# Mutants of an antibody Fv against a heavy metal transport/detoxification protein

A histidine near the start of a helix, lying between two cysteines, was the most distinctive residue of the site examined on this heavy metal transport/detoxification protein. The binder was an antibody Fv. All structures and effects on binding were predicted by computer, and none was measured.

Target sequence: MSTTHTYRVTGMTCGHCVGAVTREVSALEPVTDVQVELETGDVTVRSTRELTHDEIAAAIDEAGYELVS

Starting Fv: VH: EVQLVQSGAEVKKPGSSVKVSCKASGYTLSDYGISWVRQAPGQGLEWMGEISLILDAIYYAQKFQGRVTITADESTSTAYMELSSLRSEDTAVYYCARFDYTDQAFDYWGQGTLVTVSS VL: NFMLTQPHSVSESPGKTVTISCTRSSGSIRDVPVQWYQQRPGSAPTTVIYRGNERPSGVPDRFSGSIDSSSNSASLTISGLKTEDEADYYCQSDGAYSPYIVFGGGTKLTVL

Computed backbone of the complex, before any changes:
């Protein structure tokens, strides 16, 4: 099963933010693809199961940013 | 243990090219970036470019655009920097450095490769 | 597109405190992470501060970093100076929304 969810992230104003978010979110075991859109702060995640809020929030926090929704 | 081991010193003539290697060990190459940074004698650090394996992208400093080529071979865990049309001003120590995207910093550096360009 | 300006040199006595500044010429320094590197003669640089104020494992807590938005600058502060702190120090950051990396010009710290 594959599911796709788009999250809103704030604080991504630097040039290497995409790499930080991509790395931390990709490290979550169910995650198969991550796409980051800097202009909007959208992070689109494809995964083998739905992620809990705590899972995605923790990964975004580890990358140094904040999950809005 | 993370290590970046670079190829040995080179002496080159003006107008030629140099290719420096950076063999990475102790980590998964695809999770990081590798930048190339040079330092001319008595001078500061100058960023040349970066290959990002997590993003599958290569970035070059504008000053070196057109003269530098950065590549990586994941099967040998080796990154390369080739600088063409060498001039005496290119005499420098060339470092590879691993970029950690979470810390957003260069956390490991190679030992440096001296490239001397002389006629 | 932007520059990071550092003093060329600073000096201070053992046991005292020194602060090295790093001023960004354009774009807000608060919007980007700032790193500090120590380079001893003949050696590759090593990280002493990342993301403005974080220390890597093994770096003593007498090294600290700060950001001042009003002057658009970062600072490295080294307290309790030791003779082994004598080195060149570089700040580094990237562009807003761009992976273009810039190093400051470097500061030679002398411990007398």
């Amino acid at each position: 099963m594959s599911t796709t969810h788009t999250y809103r992230v704030t604080g991504m104003t630097c040039g290497h933010c995409v790499g930080a978010v991509t790395r931390e979110v990709s490290a979550l075991e169910p995650v198969t693809d991550v796409q980051v859109e800097l202009e909007t702060g959208d992070v689109t995640v494809r995964s083998t199961r739905e992620l809990t809020h705590d899972e995605i929030a923790a990964a975004i926090d580890e990358a140094g940013y904040e999950l809005v929704s | 243990e993370v290590q970046l081991v670079q190829s040995g010193a080179e002496v080159k003539k003006p107008g030629s090219s140099v290719k420096v290697s950076c063999k990475a060990s102790g980590y998964t190459l695809s999770d990081y970036g590798i930048s190339w940074v040079r330092q001319a004698p008595g001078q500061g650090l100058e960023w040349m470019g970066e290959i990002s394996l997590i993003l599958d992208a290569i970035y070059y400093a504008q000053k070196f655009q057109g003269r530098v080529t950065i590549t990586a071979d994941e099967s040998t865990s080796t990154a390369y920097m080739e600088l063409s049309s060498l001039r005496s001003e290119d005499t420098a120590v060339y470092y590879c450095a691993r970029f950690d995207y979470t810390d957003q910093a260069f956390d490991y550096w190679g030992q440096g490769t001296l490239v001397t360009v002389s006629s | 597109n932007f520059m990071l300006t550092q003093p060329h040199s600073v000096s201070e006595s053992p046991g005292k405190t020194v602060t090295i500044s790093c001023t960004r010429s354009s774009g807000s320094i608060r919007d980007v992470p700032v790193q500090w590197y120590q380079q001893r003669p003949g050696s590759a640089p090593t990280t002493v501060i990342y993301r403005g104020n974080e220390r890597p494992s093994g770096v003593p807590d007498r090294f600290s970093g700060s950001i001042d938005s009003s002057s658009n600058s970062a600072s490295l502060t080294i307290s309790g100076l030791k003779t082994e702190d004598e080195a060149d120090y570089y700040c580094q950051s990237d562009g807003a929304y761009s992976p273009y990396i810039v190093f400051g010009g470097g500061t030679k710290l002398t411990v007398l």

Heavy- and light-chain residues carry the prefixes H: and L: and are numbered sequentially along each chain; target residues have no prefix. In the starting model, the histidine, H16, was surrounded by side chains including H:E50, H:F99, H:Y101 and L:D94. The heavy chain followed the helix toward R23, while the light chain covered T13 to G15. Each mutant was made from, and compared with, the best design so far, called the reference.

## L:Y97G/L:P99E

In CDR-L3, L:Y97 lay against T13 and L38 and shared a backbone hydrogen bond with T13, while L:P99 grazed G15 and H16. Predicted binding strength for the mutant was higher than for the starting design, and it became the reference. Neither new residue kept a lasting contact. Elsewhere, H:E50 settled against H16, H:Q104 against A20 and L:D94 against C14, while H:Y32 and H:D100 lost their bonds to R23. The benefit may have been indirect, through a change in loop shape.

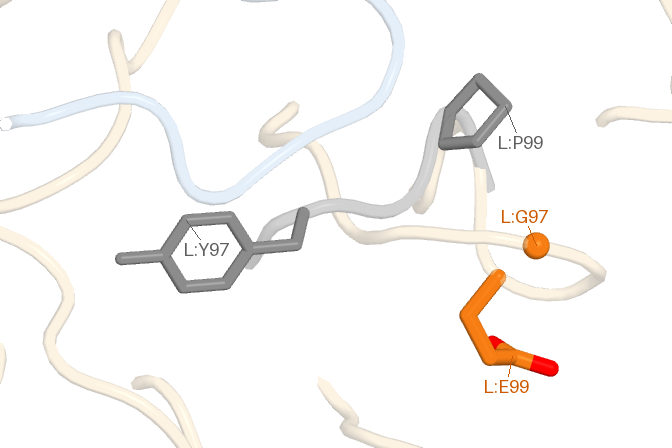
L:Y97G/L:P99E, with old side chains gray and new ones orange; target residues, blue in other close-ups, are too distant to be drawn. The close-ups each come from a single predicted structure, whose polar contacts are dashed; only those that persist from model to model count as bonds in the text.

## H:I54D/L:Y100N

H:I54, in CDR-H2, rested on T22 and R23; L:Y100, in CDR-L3, touched G15 and H16 and hydrogen-bonded to the histidine. The mutations were predicted to leave the Fv less able to bind the target. The complex could not be modelled reliably. Replacing large side chains with short polar ones probably cost packing, although the two effects were not separated.

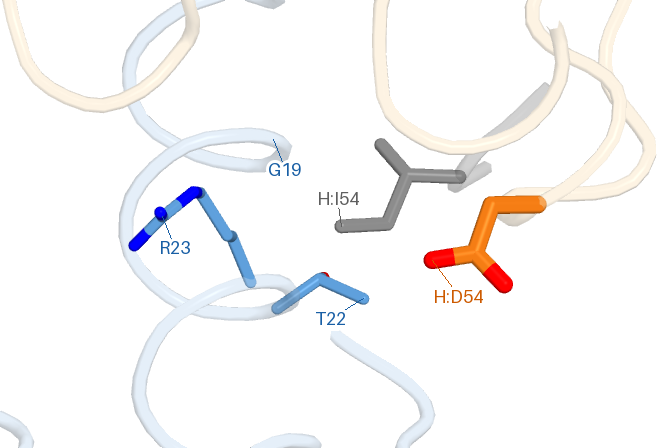
H:I54D beside G19, T22 and R23, overlaid on the reference pose.

## L:E99V

L:E99 had no persistent partner on the target. Our model estimated that valine here left binding essentially unchanged, so the reference was kept. The valine met G15 and H16, and the neighbouring backbone hydrogen-bonded to T13 and G15, while H:L55 left T22. Added contacts thus brought no clear advantage.

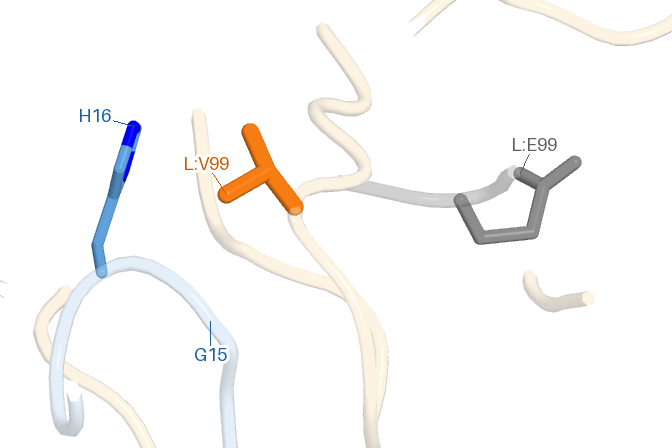
L:E99V with G15 and H16.

## H:F99L

The ring of H:F99, in CDR-H3, lay against H16. Computed binding strength for the leucine mutant was lower than for the reference. Leucine still reached H16, and polar bonds to R23 and E24 appeared elsewhere, but H:Q104 left A20. A flat aromatic ring may support the histidine better than a branched aliphatic group.

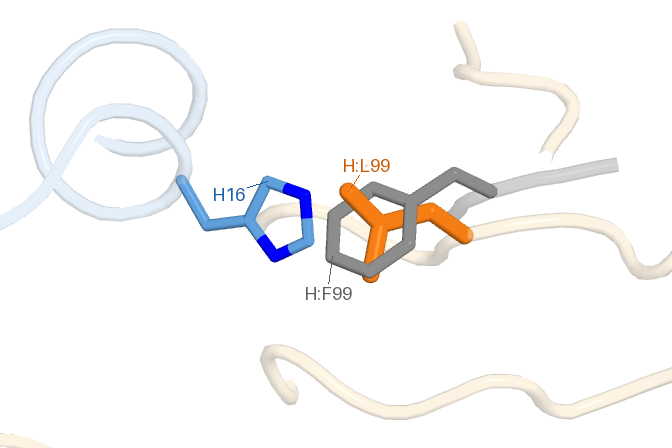
H:F99L next to H16.

## H:E50S/L:I101L

H:E50, in CDR-H2, touched and hydrogen-bonded to H16, which L:I101 in CDR-L3 also contacted. The pair was predicted to leave the Fv much less able to bind. No dependable pose emerged. Serine is uncharged and probably too short to replace the glutamate's bond to the histidine, though the leucine may also have contributed.

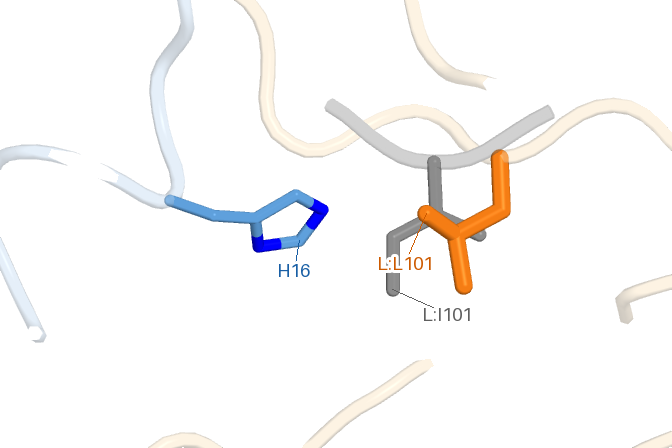
L:I101L next to H16.

## H:Y101S

H:Y101, in CDR-H3, stretched along the helix over H16, G19, A20 and R23. Our model estimated that serine diminished binding. The mutant's placement was uncertain. Glycine and alanine leave a shallow patch on a helix, which a broad ring can cover and serine probably could not.

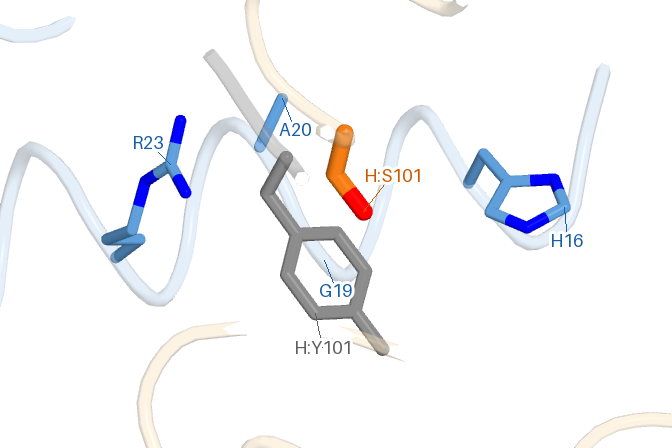
H:Y101S with H16, G19, A20 and R23.

## H:Y101L/L:R51Y

The same helix-covering tyrosine became leucine, and L:R51, which brushed A63 and G64 from CDR-L2, became tyrosine. Predicted binding strength fell below that of the reference. Leucine retained the partners of H:Y101, but L:Y51 found no stable contact and H:Q104 left A20. Leucine may have fitted the flat patch less closely, but either mutation could have been responsible.

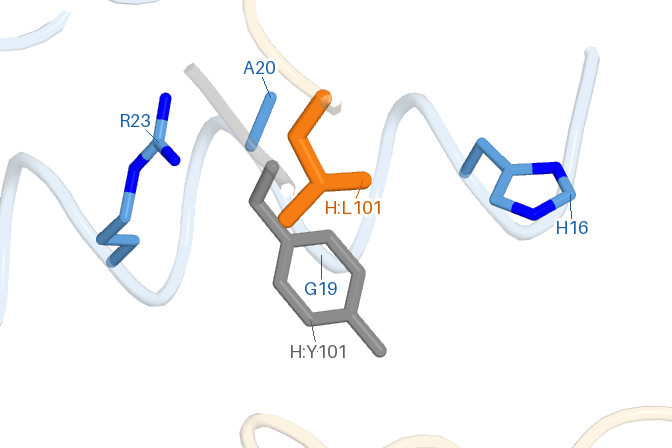
H:Y101L with H16, G19, A20 and R23.

## H:I54Y/L:Y100T

These mutations replaced H:I54, on T22 and R23, and L:Y100, on G15 and H16. They were predicted to leave the Fv about as able to bind as before, and were not carried forward. H:Y54 covered G19, T22 and R23 and hydrogen-bonded to the R23 backbone, whereas L:T100 disengaged and H:Y101 lost H16 and A20. Gains around R23 may have offset losses around the histidine.

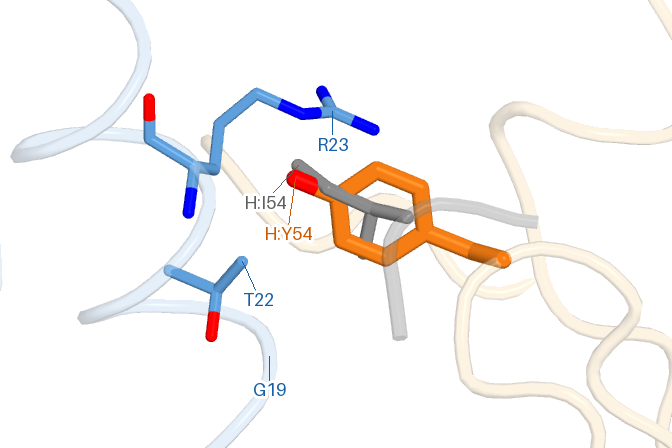
H:I54Y with G19, T22 and R23.

## H:S52M/L:G97K/L:E99V

H:S52 in CDR-H2 made no consistent target contact, and neither did L:G97 or L:E99. Our model estimated that the mutations together boosted binding, and this mutant became the reference. H:M52 reached H16, L:V99 met G15 and H16, and L:K97 lay along L38 and hydrogen-bonded to its backbone. L:D94 also bonded to the G15 backbone. Filling unused space probably helped. Because L:E99V alone had been neutral, the gain appeared to require at least one of the other mutations.

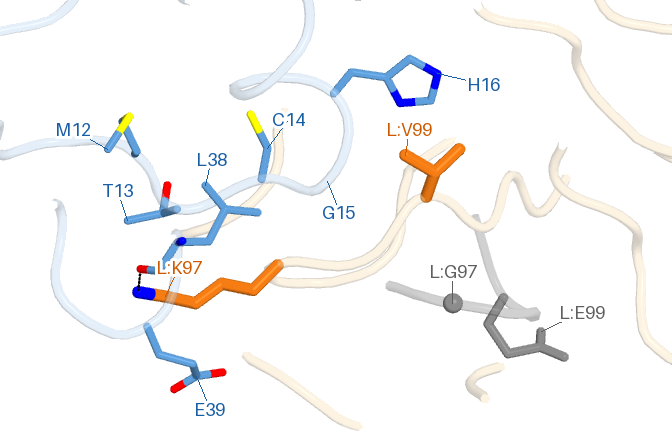
L:G97K/L:E99V with M12 to H16, L38 and E39.

## H:Y101N

In the new reference, H:Y101 covered H16, G19 and A20. Modelled binding strength was lower with asparagine. It touched the same residues, but H:M52 left H16 and L:D94 lost its bond to G15. As with serine and leucine, a smaller side chain seemed a poor substitute for the ring's broad face.

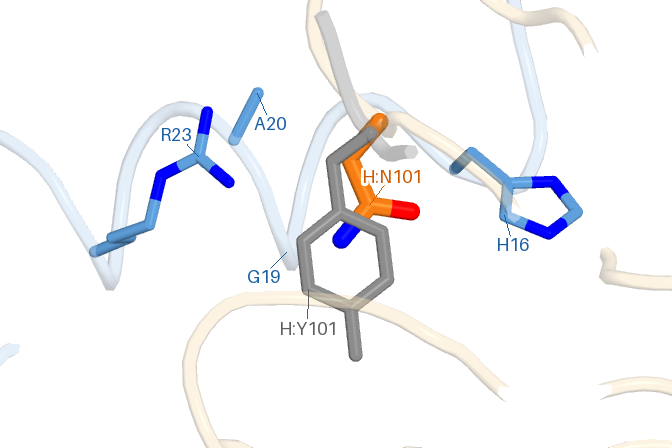
H:Y101N with H16, G19, A20 and R23.

## H:D31Q/H:E50T

H:D31, in CDR-H1, leaned on R23 and bonded to it through its own backbone, while H:E50 hydrogen-bonded to H16. The mutations were expected to leave the Fv far less able to bind. No trustworthy complex was obtained. A backbone bond can survive a side-chain change, so removal of the glutamate was the likelier cause, though it was not isolated.

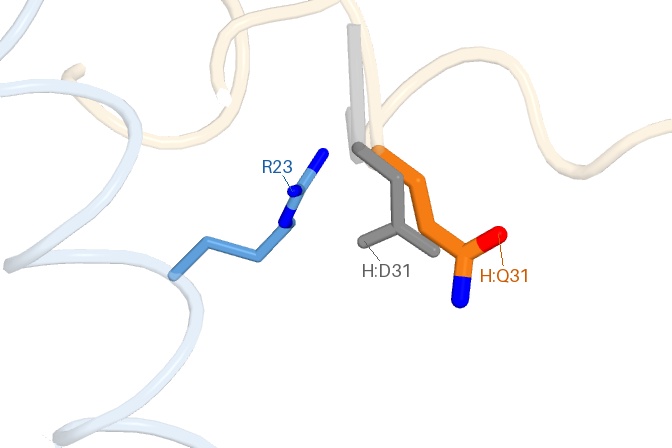
H:D31Q beside R23, overlaid on the reference pose.

## L:A96I

L:A96, in CDR-L3, made only glancing contact with T13. Our model estimated that isoleucine boosted binding, and the mutant became the reference. Its own contact remained marginal, but L:D94 closed against G15 and L:K97 gained a backbone bond with T13 while losing that to L38. H:M52 left H16. The β-branched side chain may have steadied the loop in a shape that suited its neighbours.

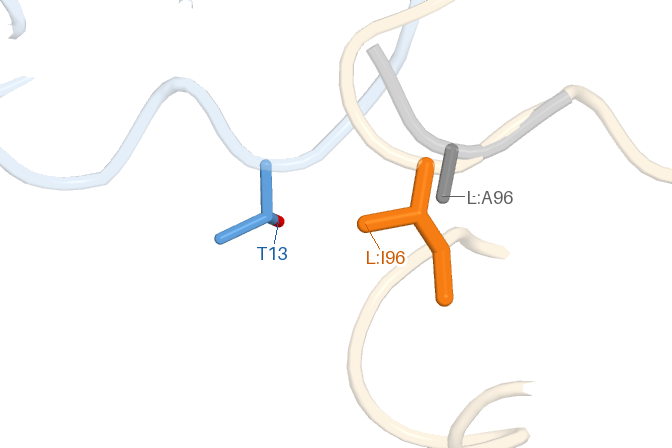
L:A96I next to T13.

## L:G95W

L:G95, also in CDR-L3, shared a backbone hydrogen bond with G15. Predicted binding strength for the tryptophan mutant was lower than for the reference. Tryptophan made no lasting contact, L:D94 lost its hold on G15, and L:V32 left C14. The close approach of the two backbones probably depended on glycine's small size or flexibility.

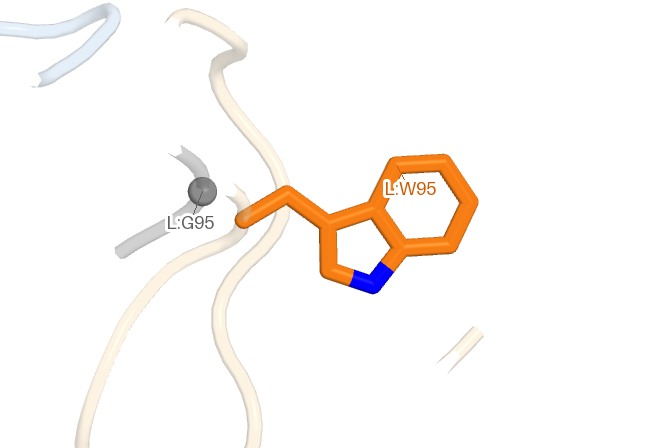
L:G95W, with no target residue near enough to be drawn.

## H:D100S/H:Y101G/L:S98G

H:Y101 covered H16, G19 and A20, whereas H:D100 only skimmed R23, and L:S98 lightly touched C14, G15 and L38. The combination was predicted to leave the Fv much less able to bind. H:G101 formed a backbone bond to Y65 but left the helix uncovered, H:S100 had no stable partner, and L:G98 just reached G15. L:D94 also released G15. Loss of the ring plausibly contributed, as in the other H:Y101 mutants, but its share was unresolved.

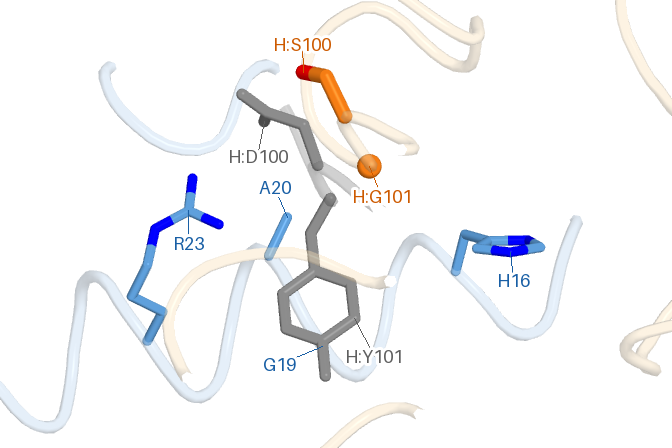
H:D100S/H:Y101G with H16, G19, A20 and R23.

## H:E50R/H:L55I/L:K97S

H:E50 bonded to H16, H:L55 in CDR-H2 rested on V18 and T22, and L:K97 lay across T13, L38 and E39. Our model estimated that these mutations greatly diminished binding. The Fv could not be placed with confidence. Arginine put a longer, positive side chain where a carboxylate had met the histidine, a likely mismatch, although the other mutations may have added to the loss.

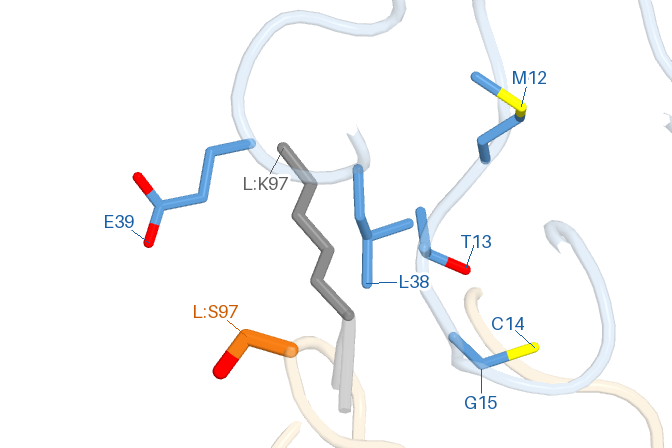
L:K97S with M12 to G15, L38 and E39.

## H:L55R/L:G95Y

H:L55 contacted V18 and T22, and L:G95 paired with the G15 backbone. Computed binding strength for this mutant was lower than for the reference. Arginine kept the leucine's partners, presumably through its aliphatic stem. Tyrosine only brushed G15, and L:D94 lost its bonds to the G15 and H16 backbone. The resemblance to L:G95W pointed to the lost glycine, without excluding a cost from arginine.

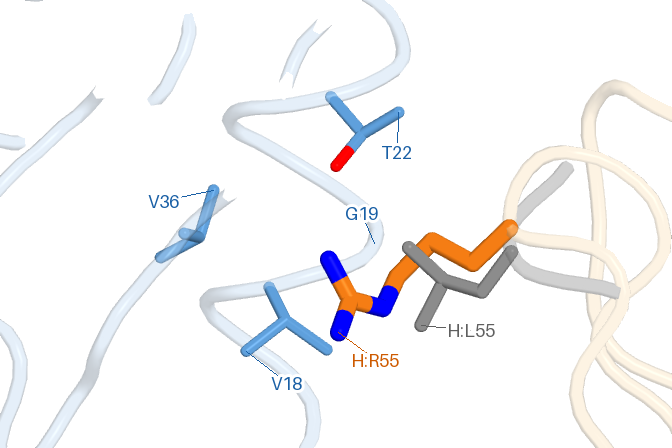
H:L55R with V18, G19, T22 and V36.

## H:D100L/L:G95Y

Here the glycine bonded to G15 was replaced together with H:D100, which lay at the edge of R23. The pair was predicted to leave the Fv far less able to bind. Leucine stayed peripheral and tyrosine made no sustained contact. The hydrogen bonds from L:D94 to G15 and from H:T102 to R23 disappeared, suggesting that both CDR3 loops were disturbed.

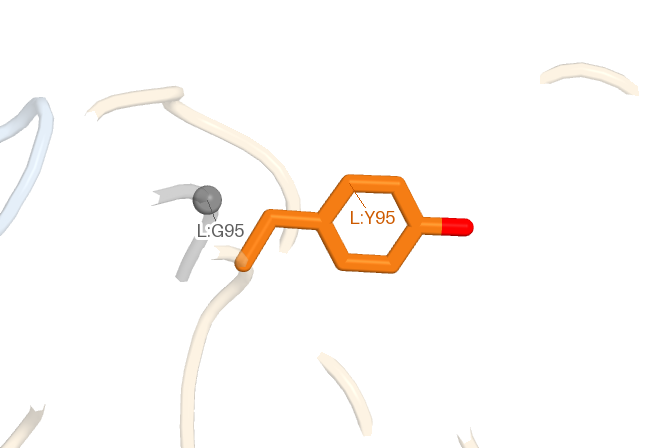
L:G95Y, with no target residue within drawing distance.

## L:V99T

L:V99 sat against G15 and H16. Our model estimated that threonine sharply diminished binding. It retained only G15, while L:D94 released G15 and L:V32 left C14. Exchanging a methyl for a hydroxyl may have unsettled the loop. Polarity alone did not explain the result, since glutamate had matched valine in an earlier background.

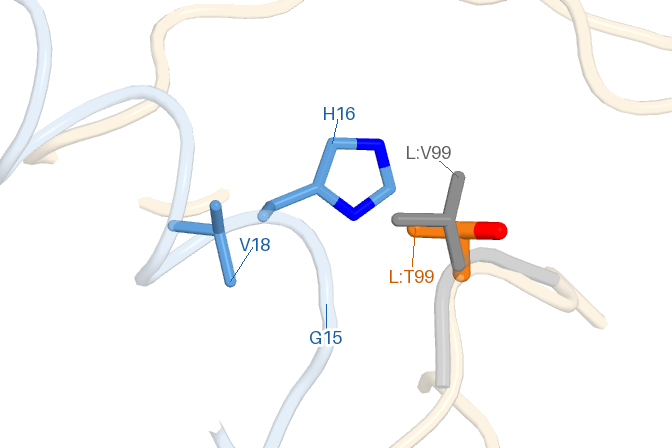
L:V99T with G15, H16 and V18.

## Final design and preferences of the site

The best design was the reference established by L:A96I, which differed from the start by H:S52M/L:A96I/L:Y97K/L:P99V. Its predicted binding was far better than that of the starting Fv, and its interface was modelled with moderate confidence.

Final Fv: VH: EVQLVQSGAEVKKPGSSVKVSCKASGYTLSDYGISWVRQAPGQGLEWMGEIMLILDAIYYAQKFQGRVTITADESTSTAYMELSSLRSEDTAVYYCARFDYTDQAFDYWGQGTLVTVSS VL: NFMLTQPHSVSESPGKTVTISCTRSSGSIRDVPVQWYQQRPGSAPTTVIYRGNERPSGVPDRFSGSIDSSSNSASLTISGLKTEDEADYYCQSDGIKSVYIVFGGGTKLTVL

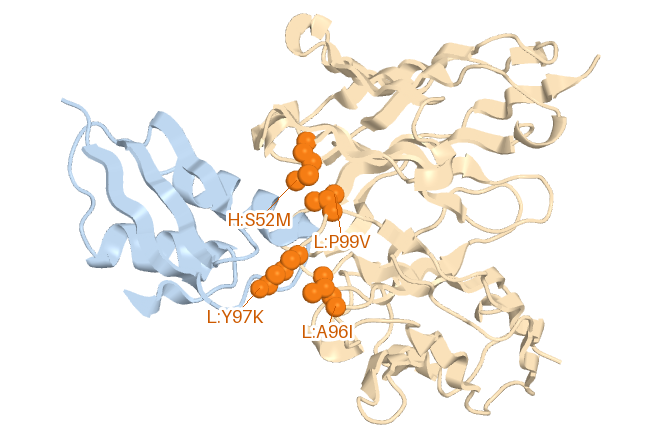
The final complex, with the target pale blue, the Fv pale orange and side chains that differ from the start as orange spheres.

The predictions favored a binder that enclosed H16, with carboxylates at H:E50 and L:D94 for hydrogen bonding, aromatic rings at H:F99 and H:Y101, and aliphatic side chains at L:V99 and L:I101. H:Y101 also covered the shallow patch at G19 and A20. Farther along the helix, H:I54 and H:L55 supplied nonpolar packing against V18, T22 and R23, whereas extra polar bonds to R23 did not reliably help.

At the start of the helix, the models favored glycine at L:G95 for backbone pairing with G15, followed by a branched residue at L:I96. The long side chain of L:K97 reached T13, L38 and E39, although it, like H:M52, was favored only as part of a combination. The changes to avoid, by these predictions, were smaller or non-aromatic replacements for H:F99 and H:Y101, bulk in place of L:G95, threonine in place of L:V99 and, on the evidence of combined mutants only, loss of the H:E50 carboxylate facing the histidine.